The target is a DUF1353 domain-containing protein from Lentisphaerota, possibly just one domain of it. The site is a surface of strands and loops, acidic at one end and more hydrophobic at the other, and the binder is an antibody Fv.

Target sequence: MKIDVHKEDDRGNVYTLLEPLEYMGLTIPAGFESDGASVPRFFWQLVFPPGDSKALHAAFVHDYIYRTHPAGWTRADADKAFRELLIAGGIPARRANLAYYGVRWFGGGSWKEGKK

Starting Fv: VH: QVQLQQSDAELVKPGASVKISCKASGYNITSGLLHWAKQKPEQGLEWIGYIIPSKGETKYNEKFKGKATLTADKSSSTAYMQLNSLTSEDSAVYFCKRNEDKHWGQGTTLTVSS VL: DIQMTQSPASLSVSVGETVTITCRASENIHNYVAWYQQKQGKSPQLLVYAATNLEDGVPSRFSGSGSGTQYSLKINSLQSEDFGSYYCQHEYTLDWTFGGGTRLEIK

The two are predicted to dock like this:
């Protein structure tokens, strides 16, 4: 997975996908930007520590699904995929589960603001 | 509101160089990729390349390697495209476009005339 | 390099007619196609993104369709303000390519 990292002023890091990313029948296009907006900021410390890339795959997939509402994917599906990808990326299961509950309980607003 | 304001039209002689600017407002230019495209009169659009302003990294359409040089000035939130060794084939309207944005710059007309 | 082949190159039609413009990609672009309208002397204006999503403010007489390598823009009940040029573009990779364009002239 090729990415570019940059910082927007008062907003943390923003990551840009430099080539397409495939996941479970989804194709995320090159140029897609992930800023973790689909994950409540309170839970960022659990999965996005400075200089740690373990959660990037999960963040790209979760942000993409929340923003675009792809056919056949519910918010619950996205949140489950987020947990699975956090674990696969090396985030300890306990932290991945806490982040999962974070998006389950607090992600509804971000989901509603995604494209319909 | 994101806006891309390009420099004014240029009239230049063959063999010269020109530098076209694209000033970003409503966002910091370092927040994403910026593309450039060329459009000759009554012809389609051609992609020139992109720049990643946060790092200065570029990728060019092979056709424009050596012709175009893309740069960015983070402090002024402005991207630049320099075109070298101009010929009449370089006469066109040039656009900048943010990768994520729906809007294009307004275009800069370049006329290369002897 | 992904090639975008657009047809027709030009079309002369009357107000009220239905128009279809097509675009073929040289490989699967996973619905990452945008359609633009361009008036003479202006920058391109987005009509449709991701093959089927109508940009806010674009009249509902415009619609996009297709998948894989074959995509279309349809204009139902053409209006006089719809004349101009139309372009498809893939956004699947960062090496963008555009269709050759379709010049739509009002008869």
């Amino acid at each position: 997975m090729k990415i570019d990292v940059h910082k927007e002023d008062d907003r943390g890091n923003v990551y840009t996908l430099l080539e397409p990313l495939e996941y479970m029948g989804l194709t995320i296009p090159a140029g897609f930007e992930s800023d973790g907006a689909s994950v409540p900021r309170f839970f960022w410390q659990l999965v996005f520590p400075p200089g740690d890339s373990k959660a990037l795959h999960a963040a790209f997939v979760h942000d993409y699904i929340y923003r675009t509402h792809p056919a056949g994917w519910t918010r619950a599906d996205a949140d489950k995929a987020f947990r699975e990808l956090l674990i696969a990326g090396g985030i300890p299961a306990r932290r991945a589960n806490l982040a999962y509950y974070g998006v389950r309980w607090f992600g509804g607003g971000s989901w509603k603001e995604g494209k319909k | 509101q994101v806006q891309l304001q390009q420099s004014d039209a240029e009239l230049v002689k063959p063999g010269a160089s020109v530098k076209i600017s694209c000033k970003a407002s409503g966002y910091n230019i370092t927040s994403g990729l910026l593309h450039w495209a060329k459009q000759k009169p009554e012809q389609g659009l051609e992609w020139i390349g992109y720049i990643i302003p946060s790092k200065g990294e570029t990728k060019y359409n092979e056709k424009f390697k050596g012709k175009a040089t893309l740069t960015a000035d983070k402090s002024s939130s402005t991207a630049y495209m320099q075109l070298n060794s101009l010929t009449s084939e370089d006469s066109a309207v040039y656009f900048c476009k943010r990768n994520e944005d729906k809007h294009w710059g307004q275009g800069t007309t370049l006329t290369v005339s002897s | 390099d992904i090639q975008m082949t657009q047809s027709p190159a030009s079309l002369s039609v009357s107000v009220g007619e239905t128009v279809t413009i097509t675009c073929r990609a040289s490989e699967n672009i996973h619905n990452y196609v945008a359609w633009y309208q361009q008036k003479q002397g202006k920058s391109p204006q987005l009509l449709v993104y991701a093959a089927t999503n109508l940009e806010d403010g674009v009249p509902s007489r415009f619609s996009g369709s297709g998948s894989g390598t074959q995509y279309s823009l349809k204009i139902n009940s053409l209006q006089s303000e719809d004349f101009g040029s139309y372009y498809c573009q893939h956004e699947y990779t960062l090496d963008w390519t555009f269709g050759g364009g379709t010049r739509l002239e009002i008869k």

Every structure and binding effect described here is computed, not measured. Binder residues are marked HC (heavy chain) or LC (light chain) and numbered sequentially along each chain; unmarked residues are the target's. At the outset, the HC faces Asp4, His6, Glu8, Thr16, Gly31 and Glu33, while the LC lies over Leu18, Pro20, Thr27, Pro29 and Ala30 and reaches Tyr64 and Lys115. Each round modifies the parent sequence, the best design up to that point.

Round 1 combines HC I52H and LC Y32W. HC Ile52, in CDR-H2, packs against Asp4 and Leu18. LC Tyr32, in CDR-L1, rests on Pro29 and hydrogen-bonds to Tyr64 and the Thr27 backbone. The predicted effect on binding is unfavorable. The histidine hydrogen-bonds to His6 and Thr16 but gives up the isoleucine's packing, while the tryptophan keeps the backbone bond and packs on Pro29 and Tyr64. Either the lost aliphatic contact or the bulkier ring could be responsible.

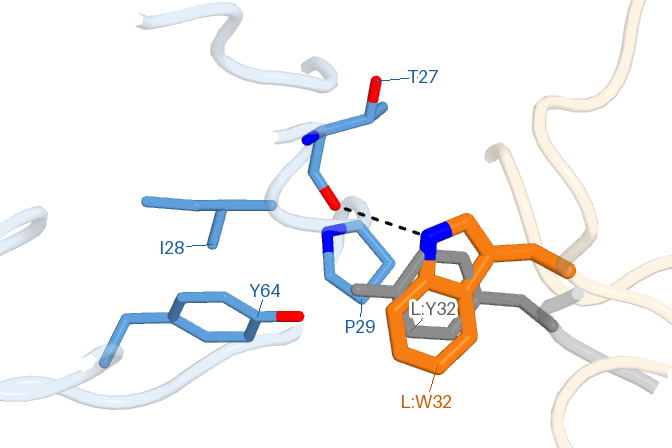
LC Y32W beside Thr27, Pro29 and Tyr64, with the old side chain gray, the new one orange and target residues blue. Here and below, any dashes link polar atoms that lie close in one sampled model; the text goes by what most predictions agree on, which may be fewer bonds.

Round 2 pairs HC S54R, at a CDR-H2 serine that only grazes Asp4, Val5 and His6, with LC Y32H, at the tyrosine on Pro29. The likely effect is that binding gets neither stronger nor weaker, and the parent stays. The arginine forms a salt bridge with Asp4, hydrogen-bonds to the Val5 backbone and packs on His6. The histidine keeps the Thr27 backbone bond and Pro29 contact but loses Tyr64. The changes may offset each other, or both may matter little here.

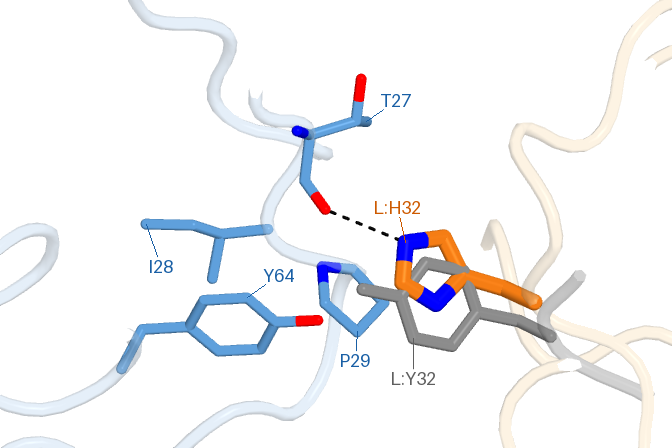
LC Y32H with Thr27, Pro29 and Tyr64.

Round 3 makes HC L33F, where the CDR-H1 leucine packs on Thr16, and LC Y32N, replacing the ring on Pro29. Together they are predicted to disfavor binding strongly. The Fv has no reliable placement, so there are no new contacts to read. Phenylalanine might crowd Thr16, or asparagine might cover the proline too poorly.

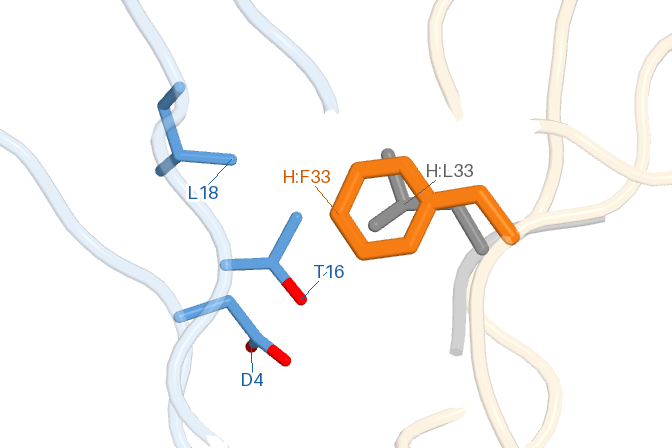
HC L33F with Asp4, Thr16 and Leu18.

Round 4 revisits those Thr16 and Pro29 contacts with HC L33M and LC Y32R, adding LC T93V at a CDR-L3 threonine that touches Pro20. We'd expect much weaker binding than the parent's. Again the docking is uncertain, and the cause cannot be assigned, although this variant and the previous one both alter HC Leu33 and remove the LC ring.

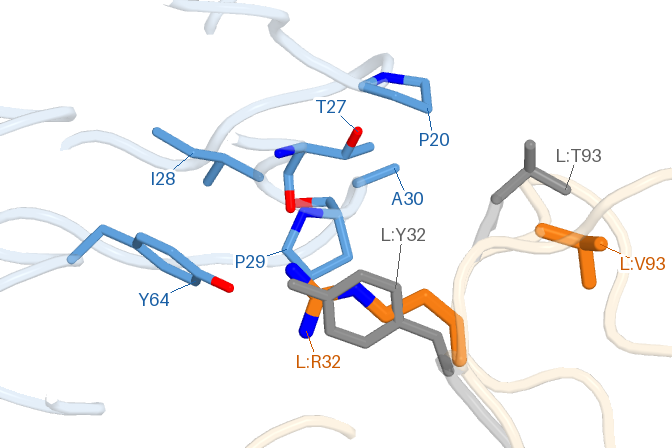
LC Y32R and T93V, overlaid on the parent's pose, near Pro20, Thr27, Pro29 and Tyr64.

Round 5 is HC G32D alone, at a CDR-H1 glycine in slight contact with His6 and Glu33. The computed effect is strongly unfavorable, with no well-defined complex. A carboxylate near Glu33 could be repelled, but any side chain may be troublesome if the loop needs glycine's small size or backbone freedom.

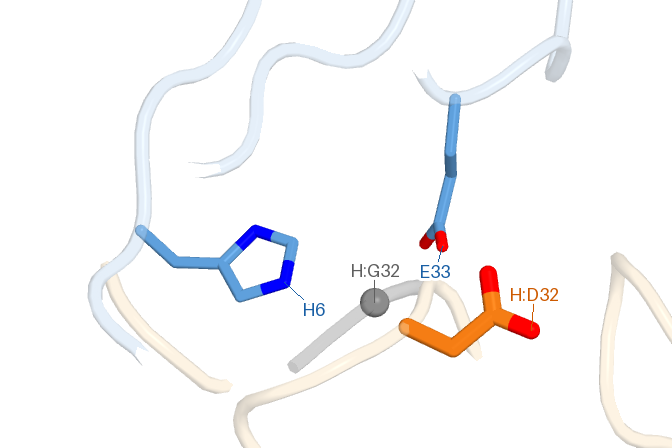
HC G32D with His6 and Glu33.

Round 6 brings together HC S54R, HC E100R and LC Y92L. HC Ser54 skims the Asp4 strand, and HC Glu100, in CDR-H3, sits against the like-charged Glu33. LC Tyr92, in CDR-L3, packs on Pro20 and Thr27 and shares a backbone hydrogen bond with Ala30. Predicted binding gets stronger, and this becomes the parent sequence.

HC Arg54 again engages Asp4, Val5 and His6. HC Arg100 forms salt bridges with Glu8 and Glu33, though it lies near Arg11. LC Leu92 retains Pro20 and Ala30 but lets go of Thr27, as does the hydrogen bond from LC His30. Turning repulsion into attraction at Glu33 is a plausible source of the gain, but no substitution is isolated.

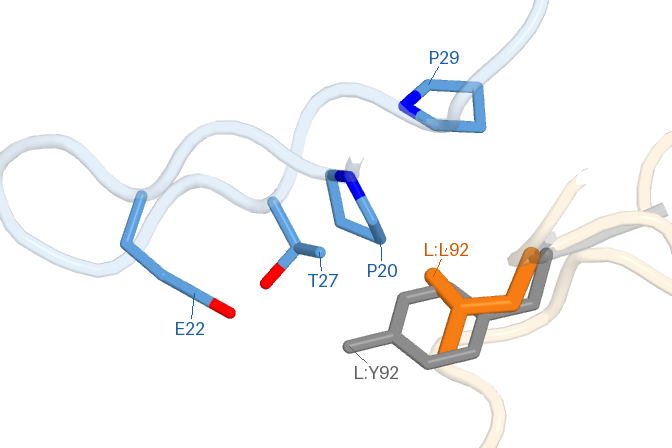
LC Y92L with Pro20, Glu22, Thr27 and Pro29.

Round 7 tries HC R100K, at the arginine bridging Glu8 and Glu33, and LC L94Y, at a CDR-L3 leucine lying on Leu18 and Ala30. The pair is predicted to disfavor binding heavily. Lysine keeps Glu8 but loses Glu33. Tyrosine adds hydrogen bonds to the Leu17 and Gly31 backbones, while HC Leu33 comes off Thr16. Perhaps lysine cannot span the acids as a guanidinium does, or the larger ring shifts the interface.

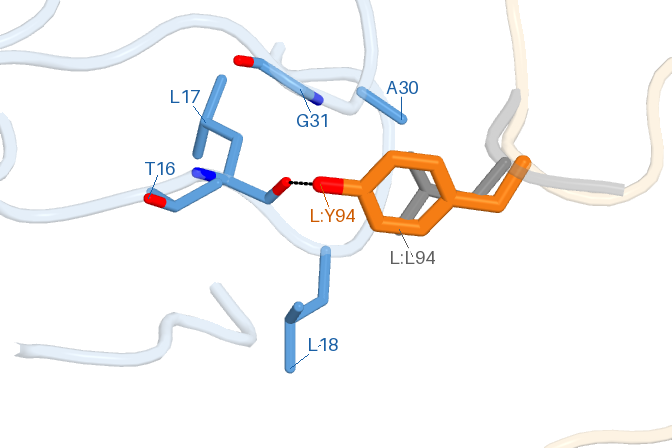
LC L94Y with Leu17, Leu18, Ala30 and Gly31.

Round 8 combines HC R54Y, replacing the Asp4 salt-bridge partner, with LC Y32F, removing the hydroxyl from the tyrosine bonded to Thr27 and Tyr64. We'd expect weaker binding than the parent's. HC Tyr54 merely brushes Val5, and the phenylalanine packs on Thr27, Pro29 and Tyr64 without hydrogen bonds. Both positions lose polar interactions, so either could account for the drop.

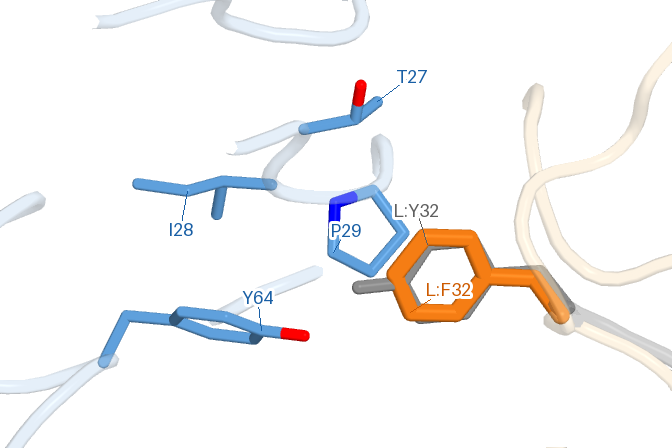
LC Y32F with Thr27, Pro29 and Tyr64.

Round 9 makes LC N53Q, L92I and L94N. LC Asn53, in CDR-L2, has no persistent contact, while the leucines cover Pro20, Leu18 and Ala30. The predicted effect is very unfavorable, and the Fv finds no dependable orientation. A polar amide against hydrophobic Leu18 is one suspect, and branching close to the backbone at LC 92 is another.

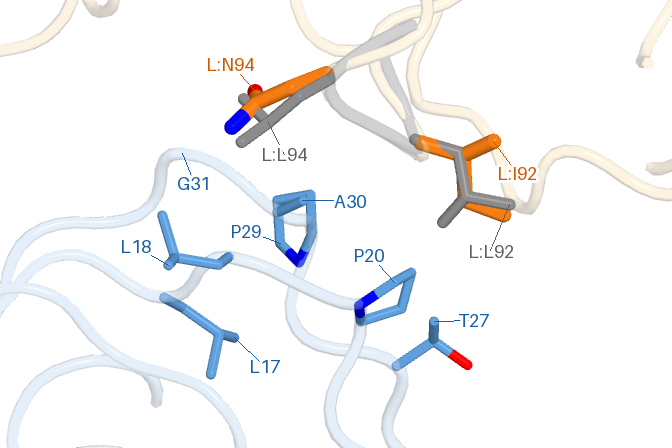
LC L94N and L92I, overlaid on the parent's pose, near Leu18, Pro20, Pro29 and Ala30.

Round 10 is HC G32Y alone, at the glycine now just brushing His6. The likely effect is that binding gets much weaker, even though the tyrosine packs on Glu8 and Glu33. Since an acid and a neutral ring each do badly on their own, the position probably depends on glycine's size or flexibility.

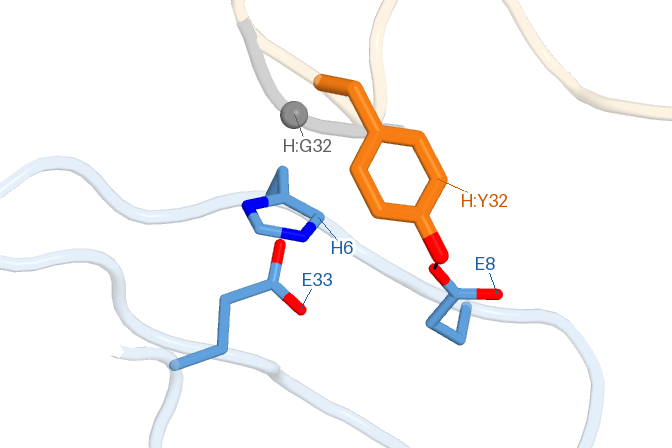
HC G32Y with His6, Glu8 and Glu33.

Round 11 combines HC L33Y, HC R54N and LC N53S. HC Leu33 now touches Thr16 and Leu18, HC Arg54 holds Asp4, and LC Asn53 has no regular partner. The set strongly disfavors binding in the prediction, leaving no trustworthy arrangement to inspect. Disturbing the leucine's fit and removing the charge opposite Asp4 could both contribute.

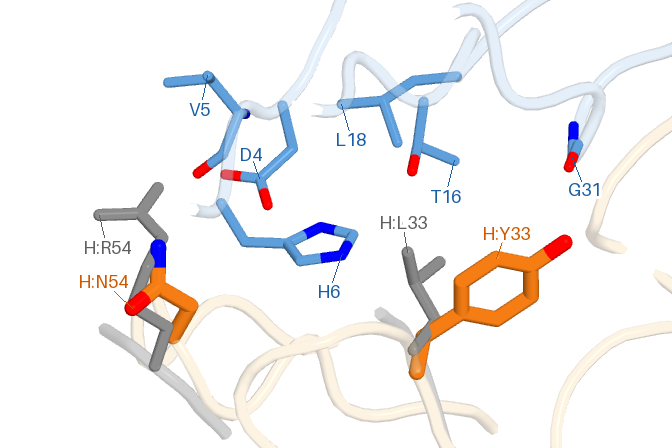
HC L33Y and R54N, overlaid on the parent's pose, near Asp4, His6, Thr16 and Leu18.

Round 12 makes HC G32L, at the glycine near His6, and HC R100I, at the arginine paired with Glu8 and Glu33. We'd expect far weaker binding. The leucine hardly engages the target, and the isoleucine packs on Gly31 and Glu33 without salt bridges. HC Ser31 picks up contacts with His6, which apparently cannot make up for losing both the glycine and the charge.

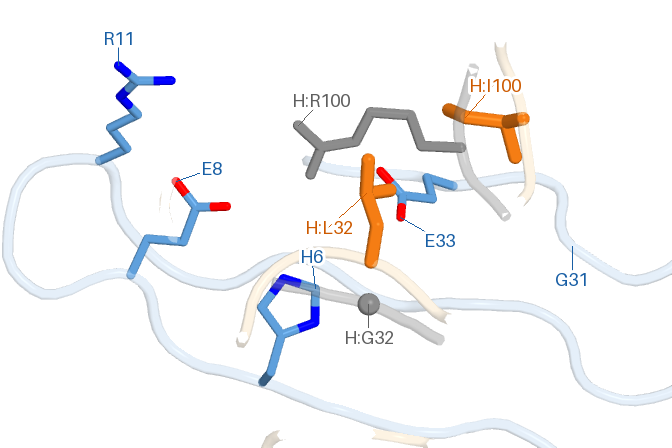
HC R100I and G32L with His6, Glu8, Gly31 and Glu33.

Round 13 tries HC S31L, HC R54Q and LC N53V. The CDR-H1 serine now only skims His6 and Glu8, the arginine grips Asp4, Val5 and His6, and the asparagine makes no lasting contact. The computed effect is unfavorable. Leucine packs on His6 and Glu8, valine finds no partner, and glutamine retains only His6. LC His30 regains its Thr27 bond, but HC Glu57 now sits near Asp4, so less favorable electrostatics there may outweigh the gains.

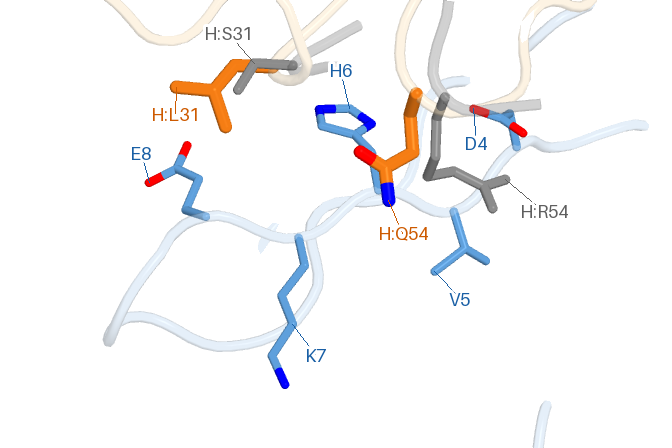
HC S31L and R54Q with Asp4, Val5, His6 and Glu8.

Round 14 is LC Y32F alone, at the tyrosine that lies on Pro29 and bonds to Thr27 and Tyr64. Predicted binding gets stronger, and the variant becomes the parent sequence. Phenylalanine packs on all of those residues, perhaps seating better without a hydroxyl to accommodate. Round 8 made the same substitution in the same parent, so its loss points to HC R54Y.

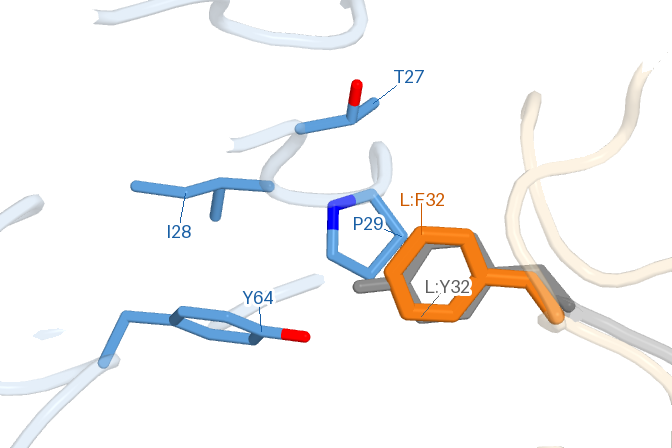
LC Y32F with Thr27, Pro29 and Tyr64.

Round 15 pairs HC L33F, at the leucine on Thr16 and Leu18, with HC R54F, at the arginine on Asp4. They are predicted to disfavor binding severely, and the complex is unresolved. Phenylalanine cannot replace a salt bridge and may fit poorly against Thr16. Every replacement of HC Leu33 has left the docking uncertain, though always alongside other changes.

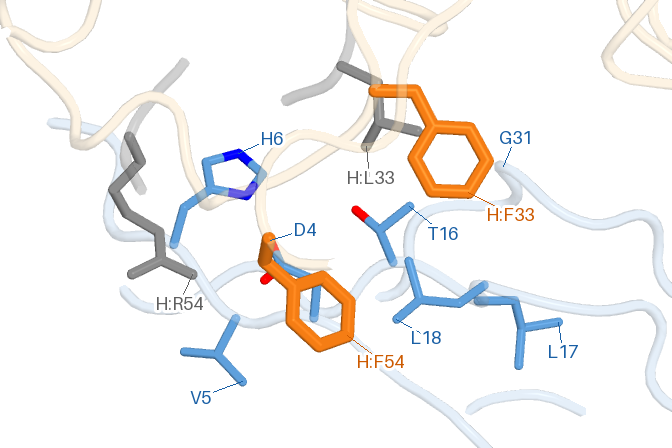
HC L33F and R54F with Asp4, His6, Thr16 and Leu18.

Round 16 combines HC N99Q and LC F32H. The CDR-H3 asparagine hydrogen-bonds to the Gly31 backbone, and the phenylalanine packs on Thr27, Pro29 and Tyr64. We'd expect stronger binding, and both substitutions enter the parent sequence. Glutamine trades the hydrogen bond for packing on Gly31, while histidine restores the Thr27 backbone bond and stays on Pro29. A compact ring that also donates a hydrogen bond may suit this spot, but histidine brought no net gain in round 2, and the glutamine could matter as much.

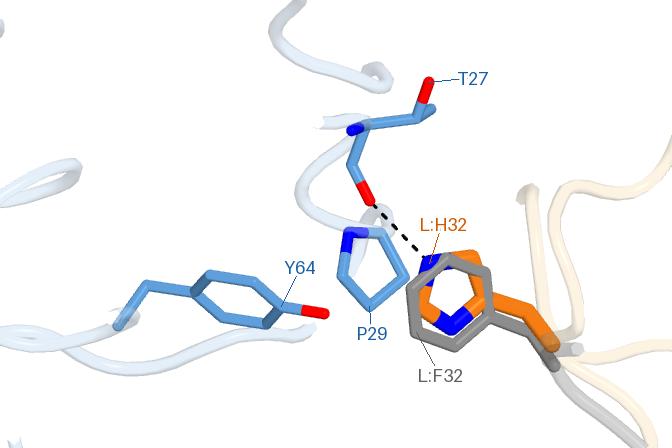
LC F32H with Thr27, Pro29 and Tyr64.

Round 17 makes HC R100F and LC L92I. The arginine now hydrogen-bonds to His6 besides bridging Glu8 and Glu33, and the leucine contacts Pro20 and Ala30. The predicted effect is strongly unfavorable. Phenylalanine packs on Gly31, Phe32 and Glu33, and isoleucine adds Pro29, but HC Leu33 leaves Thr16 and HC Ile52 leaves Asp4. As in round 12, hydrophobic packing seems a poor exchange for salt bridges.

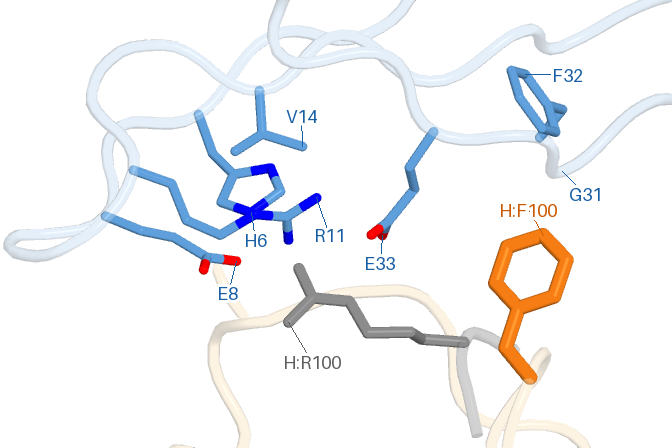
HC R100F with His6, Glu8, Gly31, Phe32 and Glu33.

Round 18 pairs HC I52V, at the isoleucine against Asp4, with LC L94S, at the leucine on Leu18 and Ala30. The likely effect is that binding gets much weaker. Valine still touches Asp4, and HC Lys55 gains packing there, but serine scarcely reaches the hydrophobic patch and HC Leu33 loses Thr16. Uncovering Leu18 is the likelier cause, though the substitutions are not separated.

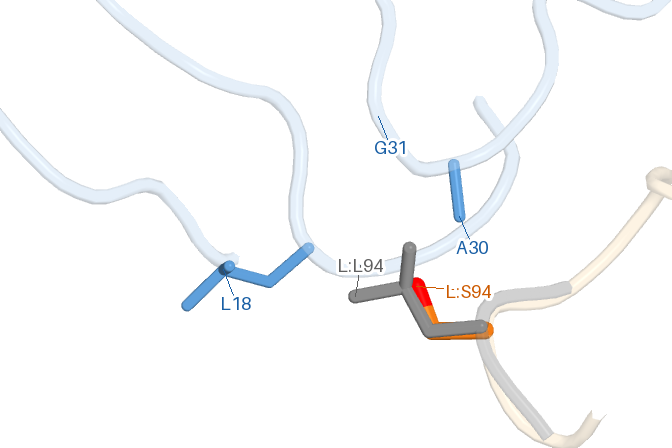
LC L94S with Leu18, Ala30 and Gly31.

The best design overall comes from round 16 and carries HC S54R, N99Q and E100R with LC Y32H and Y92L. It is predicted to bind far better than the starting Fv, with a confidently modelled interface.

Final Fv: VH: QVQLQQSDAELVKPGASVKISCKASGYNITSGLLHWAKQKPEQGLEWIGYIIPRKGETKYNEKFKGKATLTADKSSSTAYMQLNSLTSEDSAVYFCKRQRDKHWGQGTTLTVSS VL: DIQMTQSPASLSVSVGETVTITCRASENIHNHVAWYQQKQGKSPQLLVYAATNLEDGVPSRFSGSGSGTQYSLKINSLQSEDFGSYYCQHELTLDWTFGGGTRLEIK

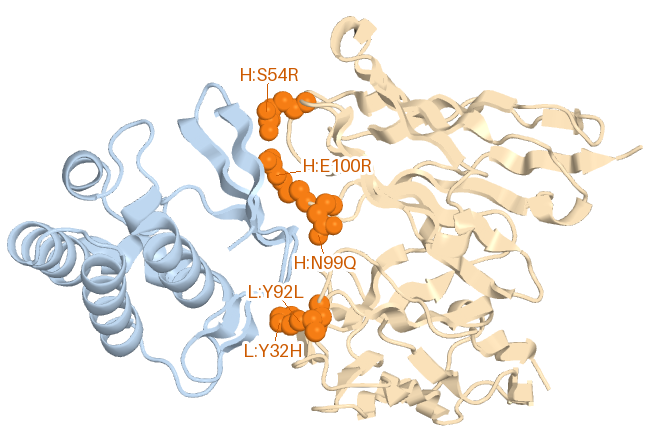
The final complex, with the target pale blue, the binder pale orange and side chains that differ from the start as orange spheres.

Against this target, the predictions favor positive charge opposite the acidic strands: HC Arg100 between Glu8 and Glu33, and HC Arg54 with HC Lys55 at Asp4. They favor medium-sized aliphatic side chains across the middle, with HC Leu33 on Thr16, HC Ile52 beside Asp4, LC Leu94 on Leu18 and Ala30, and LC Leu92 next to LC Thr93 on Pro20. Over Pro29 they favor a modest ring at LC 32, either phenylalanine or, with HC Gln99 on Gly31, histidine, while LC His30 holds Thr27.

The clearest thing to avoid is replacing HC Gly32. The predictions also disfavor exchanging either arginine, even for lysine at HC 100, and changing the size or polarity of HC Leu33 or LC Leu94, although that evidence comes mostly from combined substitutions. Extra contacts are not enough in these models when they come at the expense of the existing charge pairs and close packing.